A protein surface with exposed aromatic rings poses a problem of fit: water covers the rings poorly, and a binder has to replace that water with closely matched nonpolar surface without stranding nearby polar groups. The site here is of that kind, on a bacterial protein containing a lipocalin/cytosolic fatty-acid binding domain, and the binder is a 116-residue nanobody. All structures and binding changes described here are a model's predictions, and none is an experimental observation.

Target sequence: MKHIVSLFSILTLASCSTAYLALETVQEFDINKYMGKWYEISRLPNTFEEGLEENTASYRIDDDGTIVVINEGRLINDKTKIKQAKGKAWAPDPKEPGKLKVSFFWPFSGDYWVLKVDTDYTYALVGGPTGEYLWILSRERDIDPVILEELKTYAGKLGFPVKNMISGLAN

Starting nanobody: EVQLVESGGGLVQAGGSLRLSCAASGSVIRSNIMGWYRQAPGKQRVVVASIAYSGSTYYSNSVKGRFTISRDNAKNTVYLQMNSLKPEDTAVYYCWLFQMFDPIYWGQGTQVTVSS

Modelled complex:
Amino acid sequence: MKHIVSLFSILTLASCSTAYLALETVQEFDINKYMGKWYEISRLPNTFEEGLEENTASYRIDDDGTIVVINEGRLINDKTKIKQAKGKAWAPDPKEPGKLKVSFFWPFSGDYWVLKVDTDYTYALVGGPTGEYLWILSRERDIDPVILEELKTYAGKLGFPVKNMISGLAN
Amino acid sequence: EVQLVESGGGLVQAGGSLRLSCAASGSVIRSNIMGWYRQAPGKQRVVVASIAYSGSTYYSNSVKGRFTISRDNAKNTVYLQMNSLKPEDTAVYYCWLFQMFDPIYWGQGTQVTVSS
């Protein structure tokens, strides 16, 4: 009897509208140390950052315990113009401190999952559960190339299409 | 930047239906959210329905089950199918578009009048 069940299993997986990655997020996460400014070193392509470079994200805890998010980017075709977006972030499950939600327009939100952060909170790997979004962030405008390659290798093992990653820095 | 062109308003009897359309043009990015607010005479604008580029929807409680929002991403157009209309649905309906890094864009509004 040939393995017809294997073909059905493959077709069933291929027919899912969105494949979810089996991701673990950071279990030890100090949100206060994560606050402040982060530079986007690299990312997967996404539509809302198209035409922007030198992207940054700044986080501050508000009085009500939510995180204020300020994203900025410089227009590639007009280097004098900076674009800004303001949003809010929160961790809906305190048992999963590395799994945040971010919203720029109520009631819609996106997933912000901290996949890796170093002990000193100087670099971070952030993504979403579908593999469509991924960022490498640093406190400086650059990052040690060895660390960058290690983060990309790690994300590739998780299932992210890291070959498609692009630089967030100016050319 | 972005222009919004609304259509489909008018006068209809209670229990009737209307379909609103709103086409966006200009610098539209493919992660926008579109929808409608409405403003009845002497009232503040209130949310009616919203739809993300992914197709995820939101409805206010006053229209849930009667109104359906949909979009054609190839045309950057959002539609609001309004069924079982009531006199309290009478308002100016404003199309809007949100995209990151831009202020919210608003249409000029289209009048919907539901007679008893």
């Amino acid at each position: 009897m040939k393995h017809i069940v294997s073909l059905f299993s493959i077709l069933t997986l291929a027919s899912c509208s969105t494949a979810y990655l089996a991701l673990e997020t950071v279990q030890e996460f100090d949100i206060n140390k994560y606050m402040g400014k982060w530079y986007e070193i690299s990312r997967l392509p996404n539509t809302f950052e198209e035409g922007l470079e030198e992207n940054t994200a700044s986080y501050r805890i508000d009085d009500d315990g939510t995180i204020v998010v300020i994203n900025e980017g410089r227009l590639i075709n007009d280097k004098t113009k900076i674009k800004q977006a303001k949003g809010k972030a929160w961790a809906p499950d305190p048992k999963e401190p590395g799994k945040l939600k971010v919203s720029f327009f109520w009631p819609f939100s996106g997933d912000y999952w901290v996949l890796k952060v170093d002990t000193d909170y100087t670099y971070a790997l952030v993504g979403g559960p579908t593999g469509e979004y991924l960022w490498i962030l640093s406190r400086e405008r650059d990052i040690d190339p060895v660390i960058l390659e290690e983060l990309k290798t790690y994300a590739g093992k998780l299932g992210f299409p890291v070959k498609n990653m692009i630089s967030g820095l100016a050319n | 930047e972005v222009q919004l062109v609304e259509s489909g308003g008018g006068l209809v009897q209670a229990g009737g239906s209307l379909r609103l359309s709103c086409a966006a043009s200009g610098s539209v990015i493919r992660s926008n959210i579109m929808g409608w607010y409405r403003q009845a005479p002497g009232k503040q604008r209130v949310v009616v329905a919203s739809i993300a580029y992914s197709g995820s929807t939101y409805y206010s409680n006053s229209v849930k089950g009667r109104f359906t929002i949909s979009r054609d991403n190839a045309k950057n157009t959002v539609y609001l199918q309004m069924n079982s209309l009531k006199p309290e649905d009478t308002a100016v309906y404003y199309c809007w578009l949100f995209q990151m890094f831009d202020p919210i864009y608003w249409g000029q509004g289209t009048q919907v009048t539901v007679s008893s």

Numbering runs sequentially along each chain and follows no antibody scheme. The target presents a loop made of Phe104, Phe105, Trp106, Pro107 and Phe108, a helical patch at Thr47 and Phe48, and a strand surface that includes Asn71, Glu72, Lys83, Gln84 and Ala85. At the start, the binder's CDR1 meets the helix and part of the loop, CDR2 lies against the Trp106 to Phe108 stretch, and CDR3 reaches from Phe105 across to the strands. Each candidate is made from, and compared with, the parent sequence, meaning the best design so far.

When introduced together, R30L, S50H, Y58H and F98Y are predicted to impair binding severely. In the parent sequence, the binder's Arg30 rests on the target's Thr47, Ser50 on Phe108, Tyr58 on Trp106 and Pro107, and Phe98 on Phe104 and Phe105. The candidate has no reliable bound arrangement, so its contacts cannot be read. A larger ring at 50 or a hydroxyl at 98 could disturb the packing, but no swap can be singled out, and all are dropped.

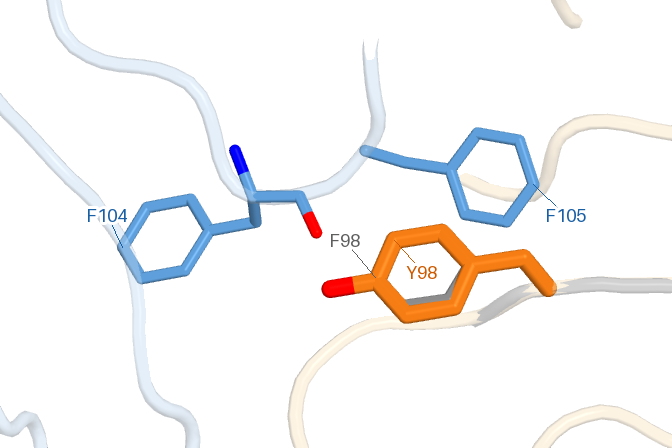
F98Y laid onto the parent's pose beside the target's Phe104 and Phe105, with the old side chain gray, the new one orange and target residues blue. Only one of the repeated predictions is pictured each time, with dashes for its possible hydrogen bonds; the text goes by what most predictions agree on, which may be fewer bonds.

After F101Y, the binder shows a predicted gain in affinity over the parent sequence. Phe101 in CDR3 lies against the target's Leu52, Asn71, Glu72, Lys83, Gln84 and Ala85. Tyrosine keeps these neighbors and also reaches Phe48 as the binder shifts position. An aromatic ring with a polar tip plausibly suits this partly polar surface, although no new hydrogen bond appears. F101Y is carried forward.

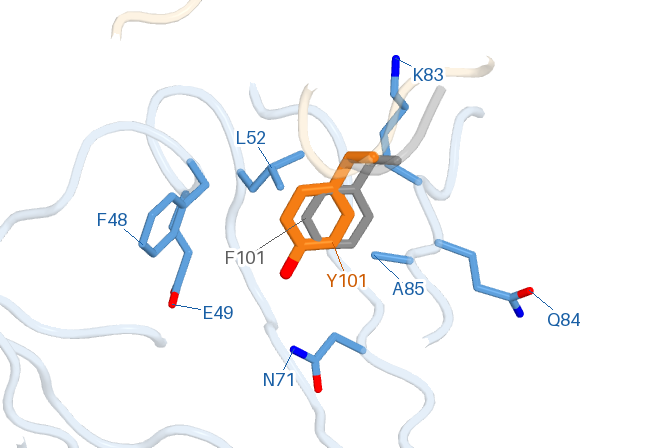
F101Y among the target's Phe48, Leu52, Asn71, Lys83, Gln84 and Ala85.

For Y58H with M100I, the computed consequence is no real difference in complex formation. The binder's His58 covers the target's Trp106 and Pro107 as tyrosine does, and Ile100 takes over methionine's contacts with Phe48, Ala85 and Phe104. The pose adjusts, with the binder's Ile29 gaining contact with Phe48 while Ser31 loses it. Ring replaces ring and one hydrophobic chain replaces another, which may explain the tie. The parent sequence stays.

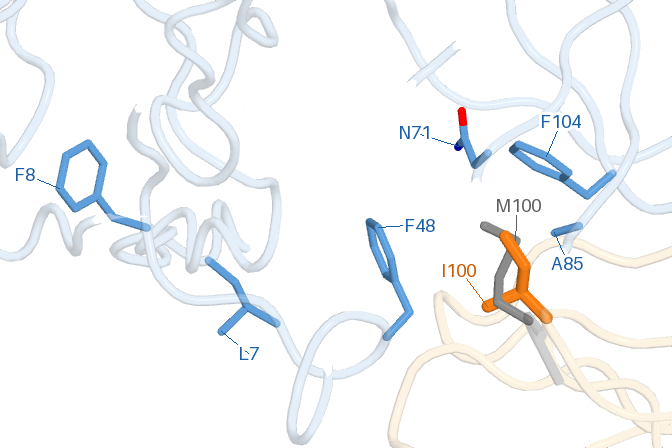
M100I with the target's Phe48, Asn71, Ala85 and Phe104.

Carrying I29Y, the binder is predicted to bind far worse than the parent sequence. Ile29 in CDR1 only grazes the target's Thr47 and Phe48, and the tyrosine instead brushes Lys83 in a shifted pose. The binder's Ser31 loses its hydrogen bond to Thr47, Ile33 leaves Phe105 and Ala52 leaves Phe108, while Tyr58 picks up Phe108. The larger ring seems not to fit beside the helix, and the cost spreads across the interface. The swap is discarded.

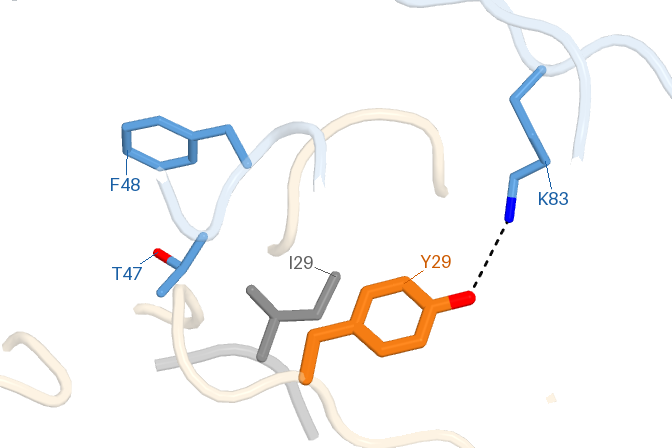
I29Y with the target's Thr47, Phe48 and Lys83.

The binder bearing V28Y, S31N, S54N and W96F is expected to stick to the target better than the parent sequence. Ser31 hydrogen-bonds to the target's Thr47 and leans on Phe48. Asn31 keeps that bond and adds one to Tyr133, while contact with Phe48 passes to the binder's Ile29. Phe96 sits on the target's Phe105 as tryptophan does, and positions 28 and 54 make no lasting contact before or after. The longer amide at 31 offers a reasonable explanation, but it is not tested alone. All four swaps enter the parent sequence.

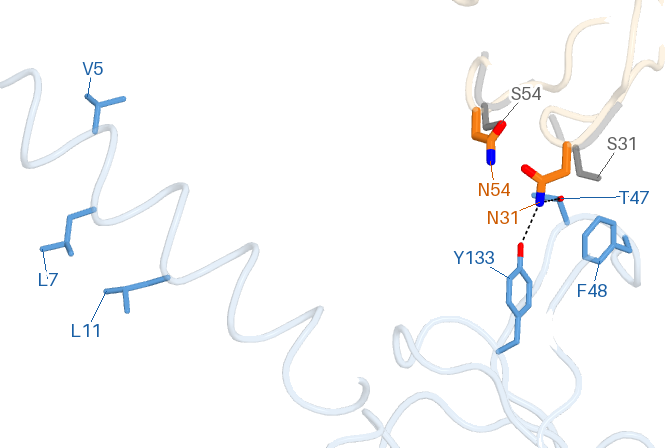
S31N and S54N, with target residues including Thr47, Phe48 and Tyr133.

According to the structural model, F96K decreases binding to the target. Lysine still lies against the target's Phe105, presumably through its methylene chain, but it puts a charge where a flat ring had been. The binder also loses Ile29 on Phe48, the Asn31 bond to Thr47, and Ile104 on Phe105. Since tryptophan and phenylalanine both serve at 96, an aromatic side chain probably helps seat the rest of the interface. Phe96 is retained.

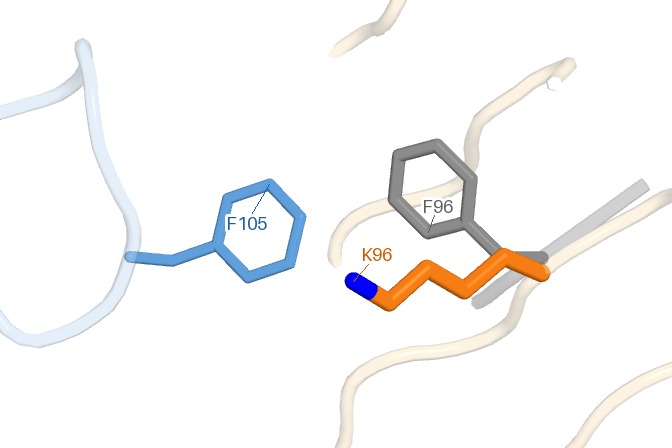
F96K beside the target's Phe105.

Introduced as a set, S50Y, I51M, F98V and Y101S are predicted to weaken binding greatly. The set enlarges the binder's Ser50 against the target's Phe108 and alters Ile51, which hardly reaches that ring. It also removes the ring of Phe98 from Phe104 and Phe105, and that of Tyr101 from the strand surface. The model finds no trustworthy pose. Stripping two aromatic side chains from CDR3 is a likely cause, though crowding at 50 could contribute, and nothing is kept.

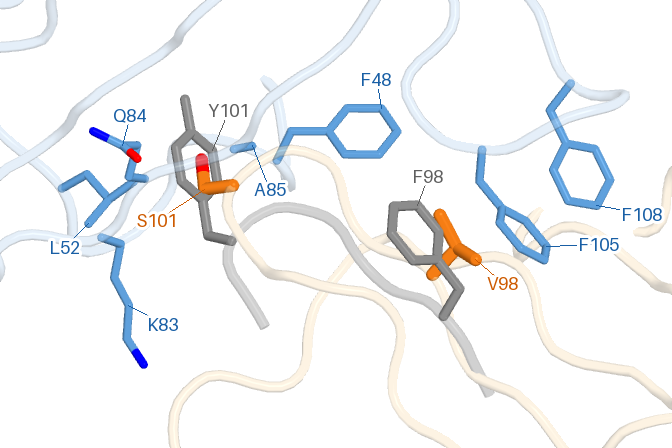
Y101S and F98V with the target's Phe48, Leu52, Lys83, Gln84, Ala85, Phe105 and Phe108.

After N31S, S56A, Y58H and F98W, predicted affinity is about level with the parent sequence. The binder's Ser31 holds the bond to the target's Thr47 but gives up Tyr133. Ala56 touches Phe108 as serine does, His58 stays on Trp106 and Pro107, and Trp98 stays on Phe104 and Phe105, while Tyr101 slips off Phe48. Unless opposing effects cancel, the Tyr133 bond is dispensable and position 98 has room for a larger ring. The parent sequence is unchanged.

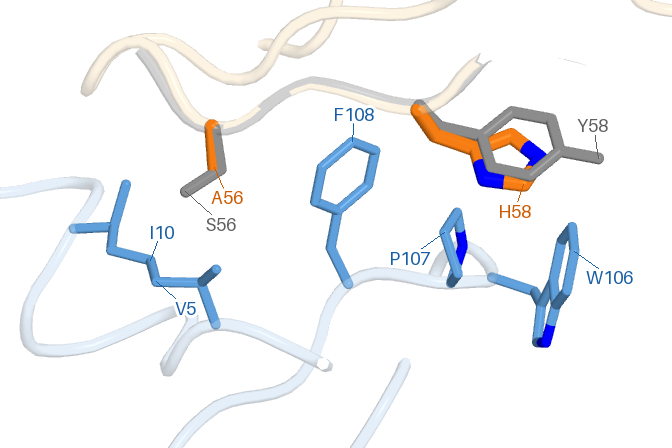
Y58H and S56A near the target's Trp106, Pro107 and Phe108, with the old binder laid onto the new pose.

For Y58T, the modelled consequence is a large loss of binding. Tyr58 in CDR2 covers the target's Trp106 and Pro107, whereas the short, branched threonine leaves both and meets Phe108. The binder's Ile33 comes off Phe105 and Ser56 off Phe108, and a new contact from Tyr37 to Phe105 does not compensate. Histidine preserves the original contacts in two level candidates, so what this position seems to need is a flat ring. Tyr58 stays.

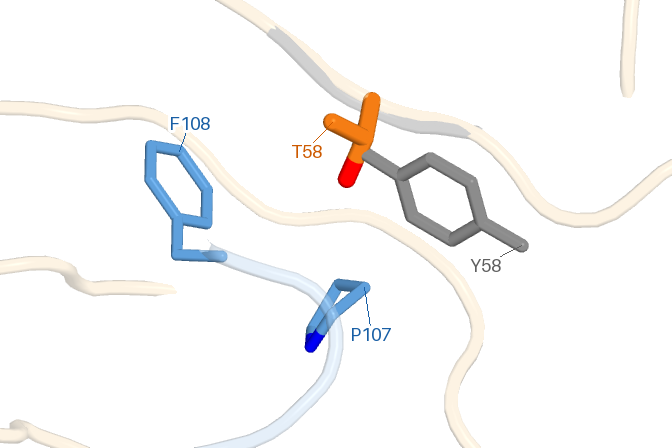
Y58T near the target's Pro107 and Phe108, with the old binder laid onto the new pose.

Carrying R30D and M100I, the binder is predicted to bind better than the parent sequence. Neither arginine nor aspartate at binder position 30 holds a stable contact in this background. Ile100 meets the target's Phe48, Ala85 and Phe104 just as methionine does, and the binder's Tyr101 loses Phe48. These contacts do not explain the gain. M100I also appears in an earlier tie, but with a different partner and parent, so the credit stays with the pair. Both swaps are carried forward.

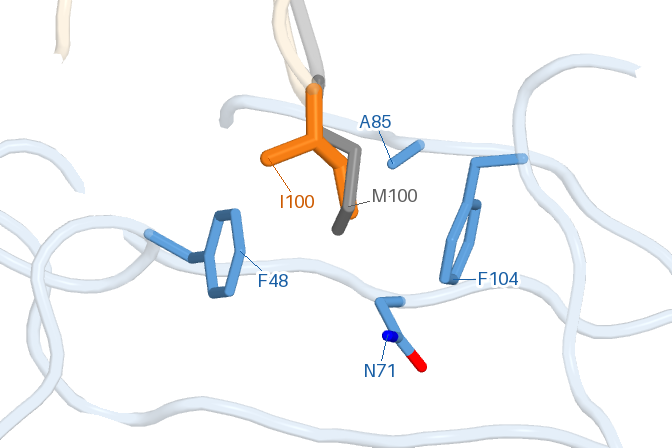
M100I next to the target's Phe48, Asn71, Ala85 and Phe104.

The binder bearing S56N is expected to stick about as well as the parent sequence. Serine and asparagine at this CDR2 position both touch the target's Phe108, and the amide finds no hydrogen-bond partner. Together with the earlier alanine, this suggests a position that accepts a range of small side chains. Ser56 remains.

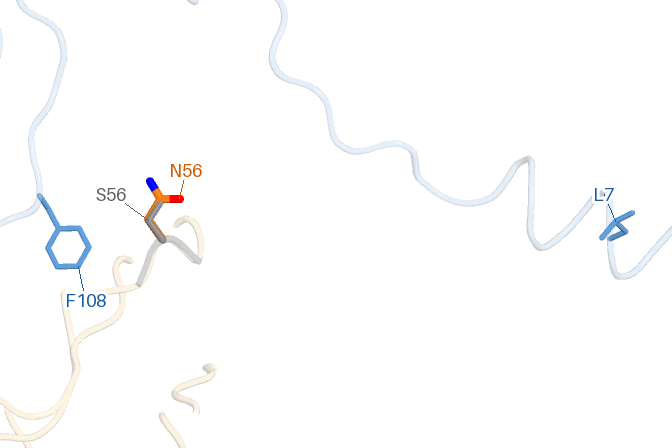
S56N with the target's Leu7 and Phe108.

In the structural model, S50Y, N54V, G55A and S56T together decrease binding sharply. The binder's Ser50 touches only the target's Phe108, while Tyr50 spreads over Phe105, Trp106, Pro107 and Phe108 and hydrogen-bonds to the Trp106 backbone. Thr56 stays on Phe108, positions 54 and 55 remain clear of the target, and the binder's Ile104 loses Phe105. More contact at one position evidently need not mean a better predicted complex. The tyrosine may wedge the surfaces apart, or losing the flexible Gly55 may strain CDR2. The set is dropped.

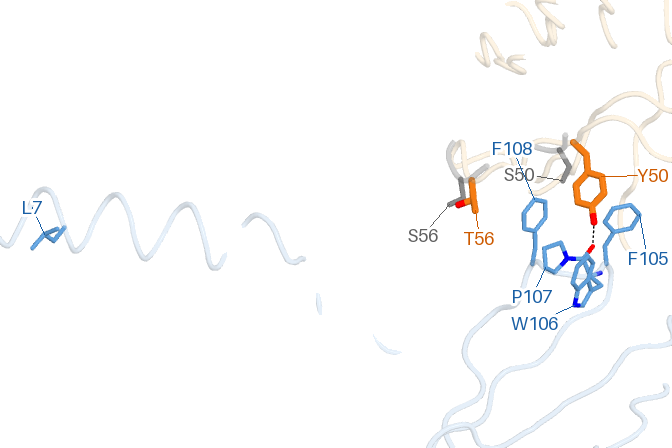
S50Y and S56T along the target's Phe105, Trp106, Pro107 and Phe108.

When introduced into this binder, Y58H and P103D have essentially no predicted effect on binding. His58 again lies on the target's Trp106 and Pro107, and neither proline nor aspartate at binder position 103 engages the target steadily. The binder's Tyr101 regains Phe48 without evident benefit. The result supports histidine as a stand-in at 58, but the parent sequence is kept.

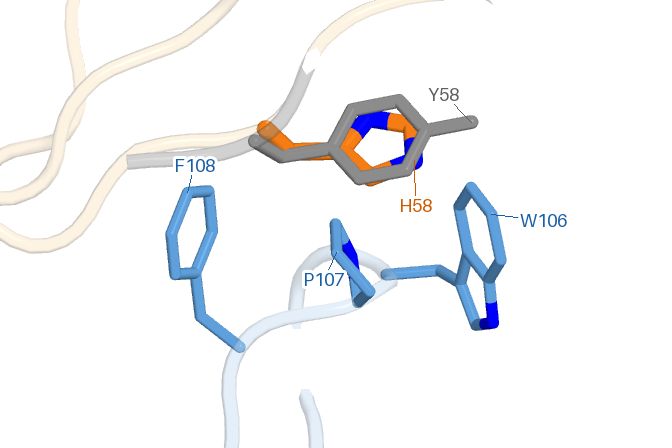
Y58H with the target's Trp106, Pro107 and Phe108.

After D102E, the binder shows near parity in computed affinity with the parent sequence. Asp102 in CDR3 forms a salt bridge with the target's Lys83, whereas the longer glutamate makes only glancing contact. The bridge therefore seems to contribute little, perhaps because water competes for both charges. The negative charge itself is preserved, so its importance is not tested. Asp102 stays.

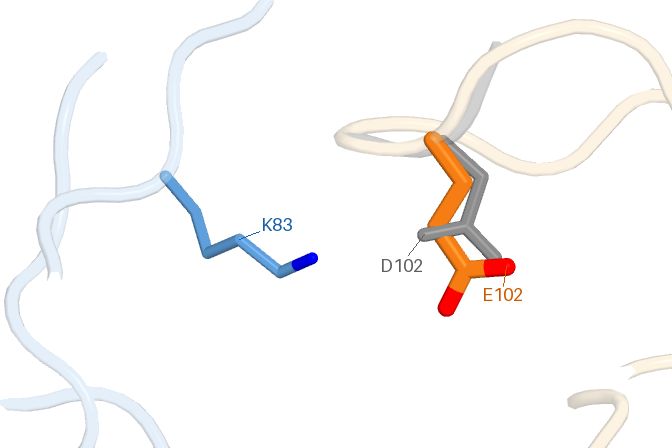
D102E beside the target's Lys83.

For I29D, the predicted consequence is weaker binding. The binder's Ile29 now rests on the target's Phe48, and aspartate makes no stable contact in its place. A carboxylate is likely better off in water than against a phenyl ring. With the tyrosine result, this points to a need for a hydrophobic side chain of moderate size, and Ile29 is retained.

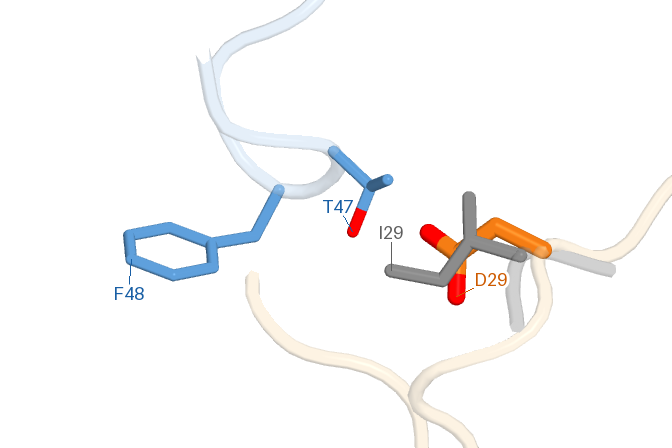
I29D near the target's Thr47 and Phe48.

The best design overall carries V28Y, R30D, S31N, S54N, W96F, M100I and F101Y. It is predicted to bind far better than the starting nanobody, and its interface is modelled with confidence.

Final nanobody: EVQLVESGGGLVQAGGSLRLSCAASGSYIDNNIMGWYRQAPGKQRVVVASIAYNGSTYYSNSVKGRFTISRDNAKNTVYLQMNSLKPEDTAVYYCFLFQIYDPIYWGQGTQVTVSS

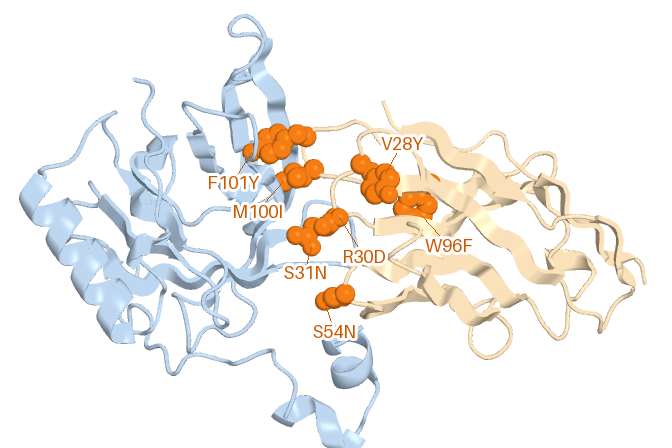
The whole final complex, with the target pale blue, the binder pale orange and side chains that differ from the start as orange spheres.

Against this target, the predictions favor a binder that covers the aromatic loop with rings of its own: phenylalanine or tryptophan at 96 on the target's Phe105, either of those at 98 on Phe104 and Phe105, and tyrosine or histidine at 58 on Trp106 and Pro107. The binder's Ile33 and Ile104 add nonpolar cover, and its small Ser50, Ala52 and Ser56 lie around Phe108. On the strand surface, tyrosine at 101 is the one improvement shown by a single swap, with isoleucine or methionine at 100 beside it on the target's Phe48, Ala85 and Phe104. At the helix, the predictions favor isoleucine at 29 against Phe48 and asparagine or serine at 31 to hydrogen-bond with Thr47, while the exact reach of the acid at 102 matters little.

The predictions disfavor lysine at 96, threonine in place of the ring at 58, and either a bulky ring or an acid at 29. Rings at 50 and small side chains at 98 and 101 are also best treated with caution, since they occur only in candidates predicted to bind far worse, though always alongside other swaps.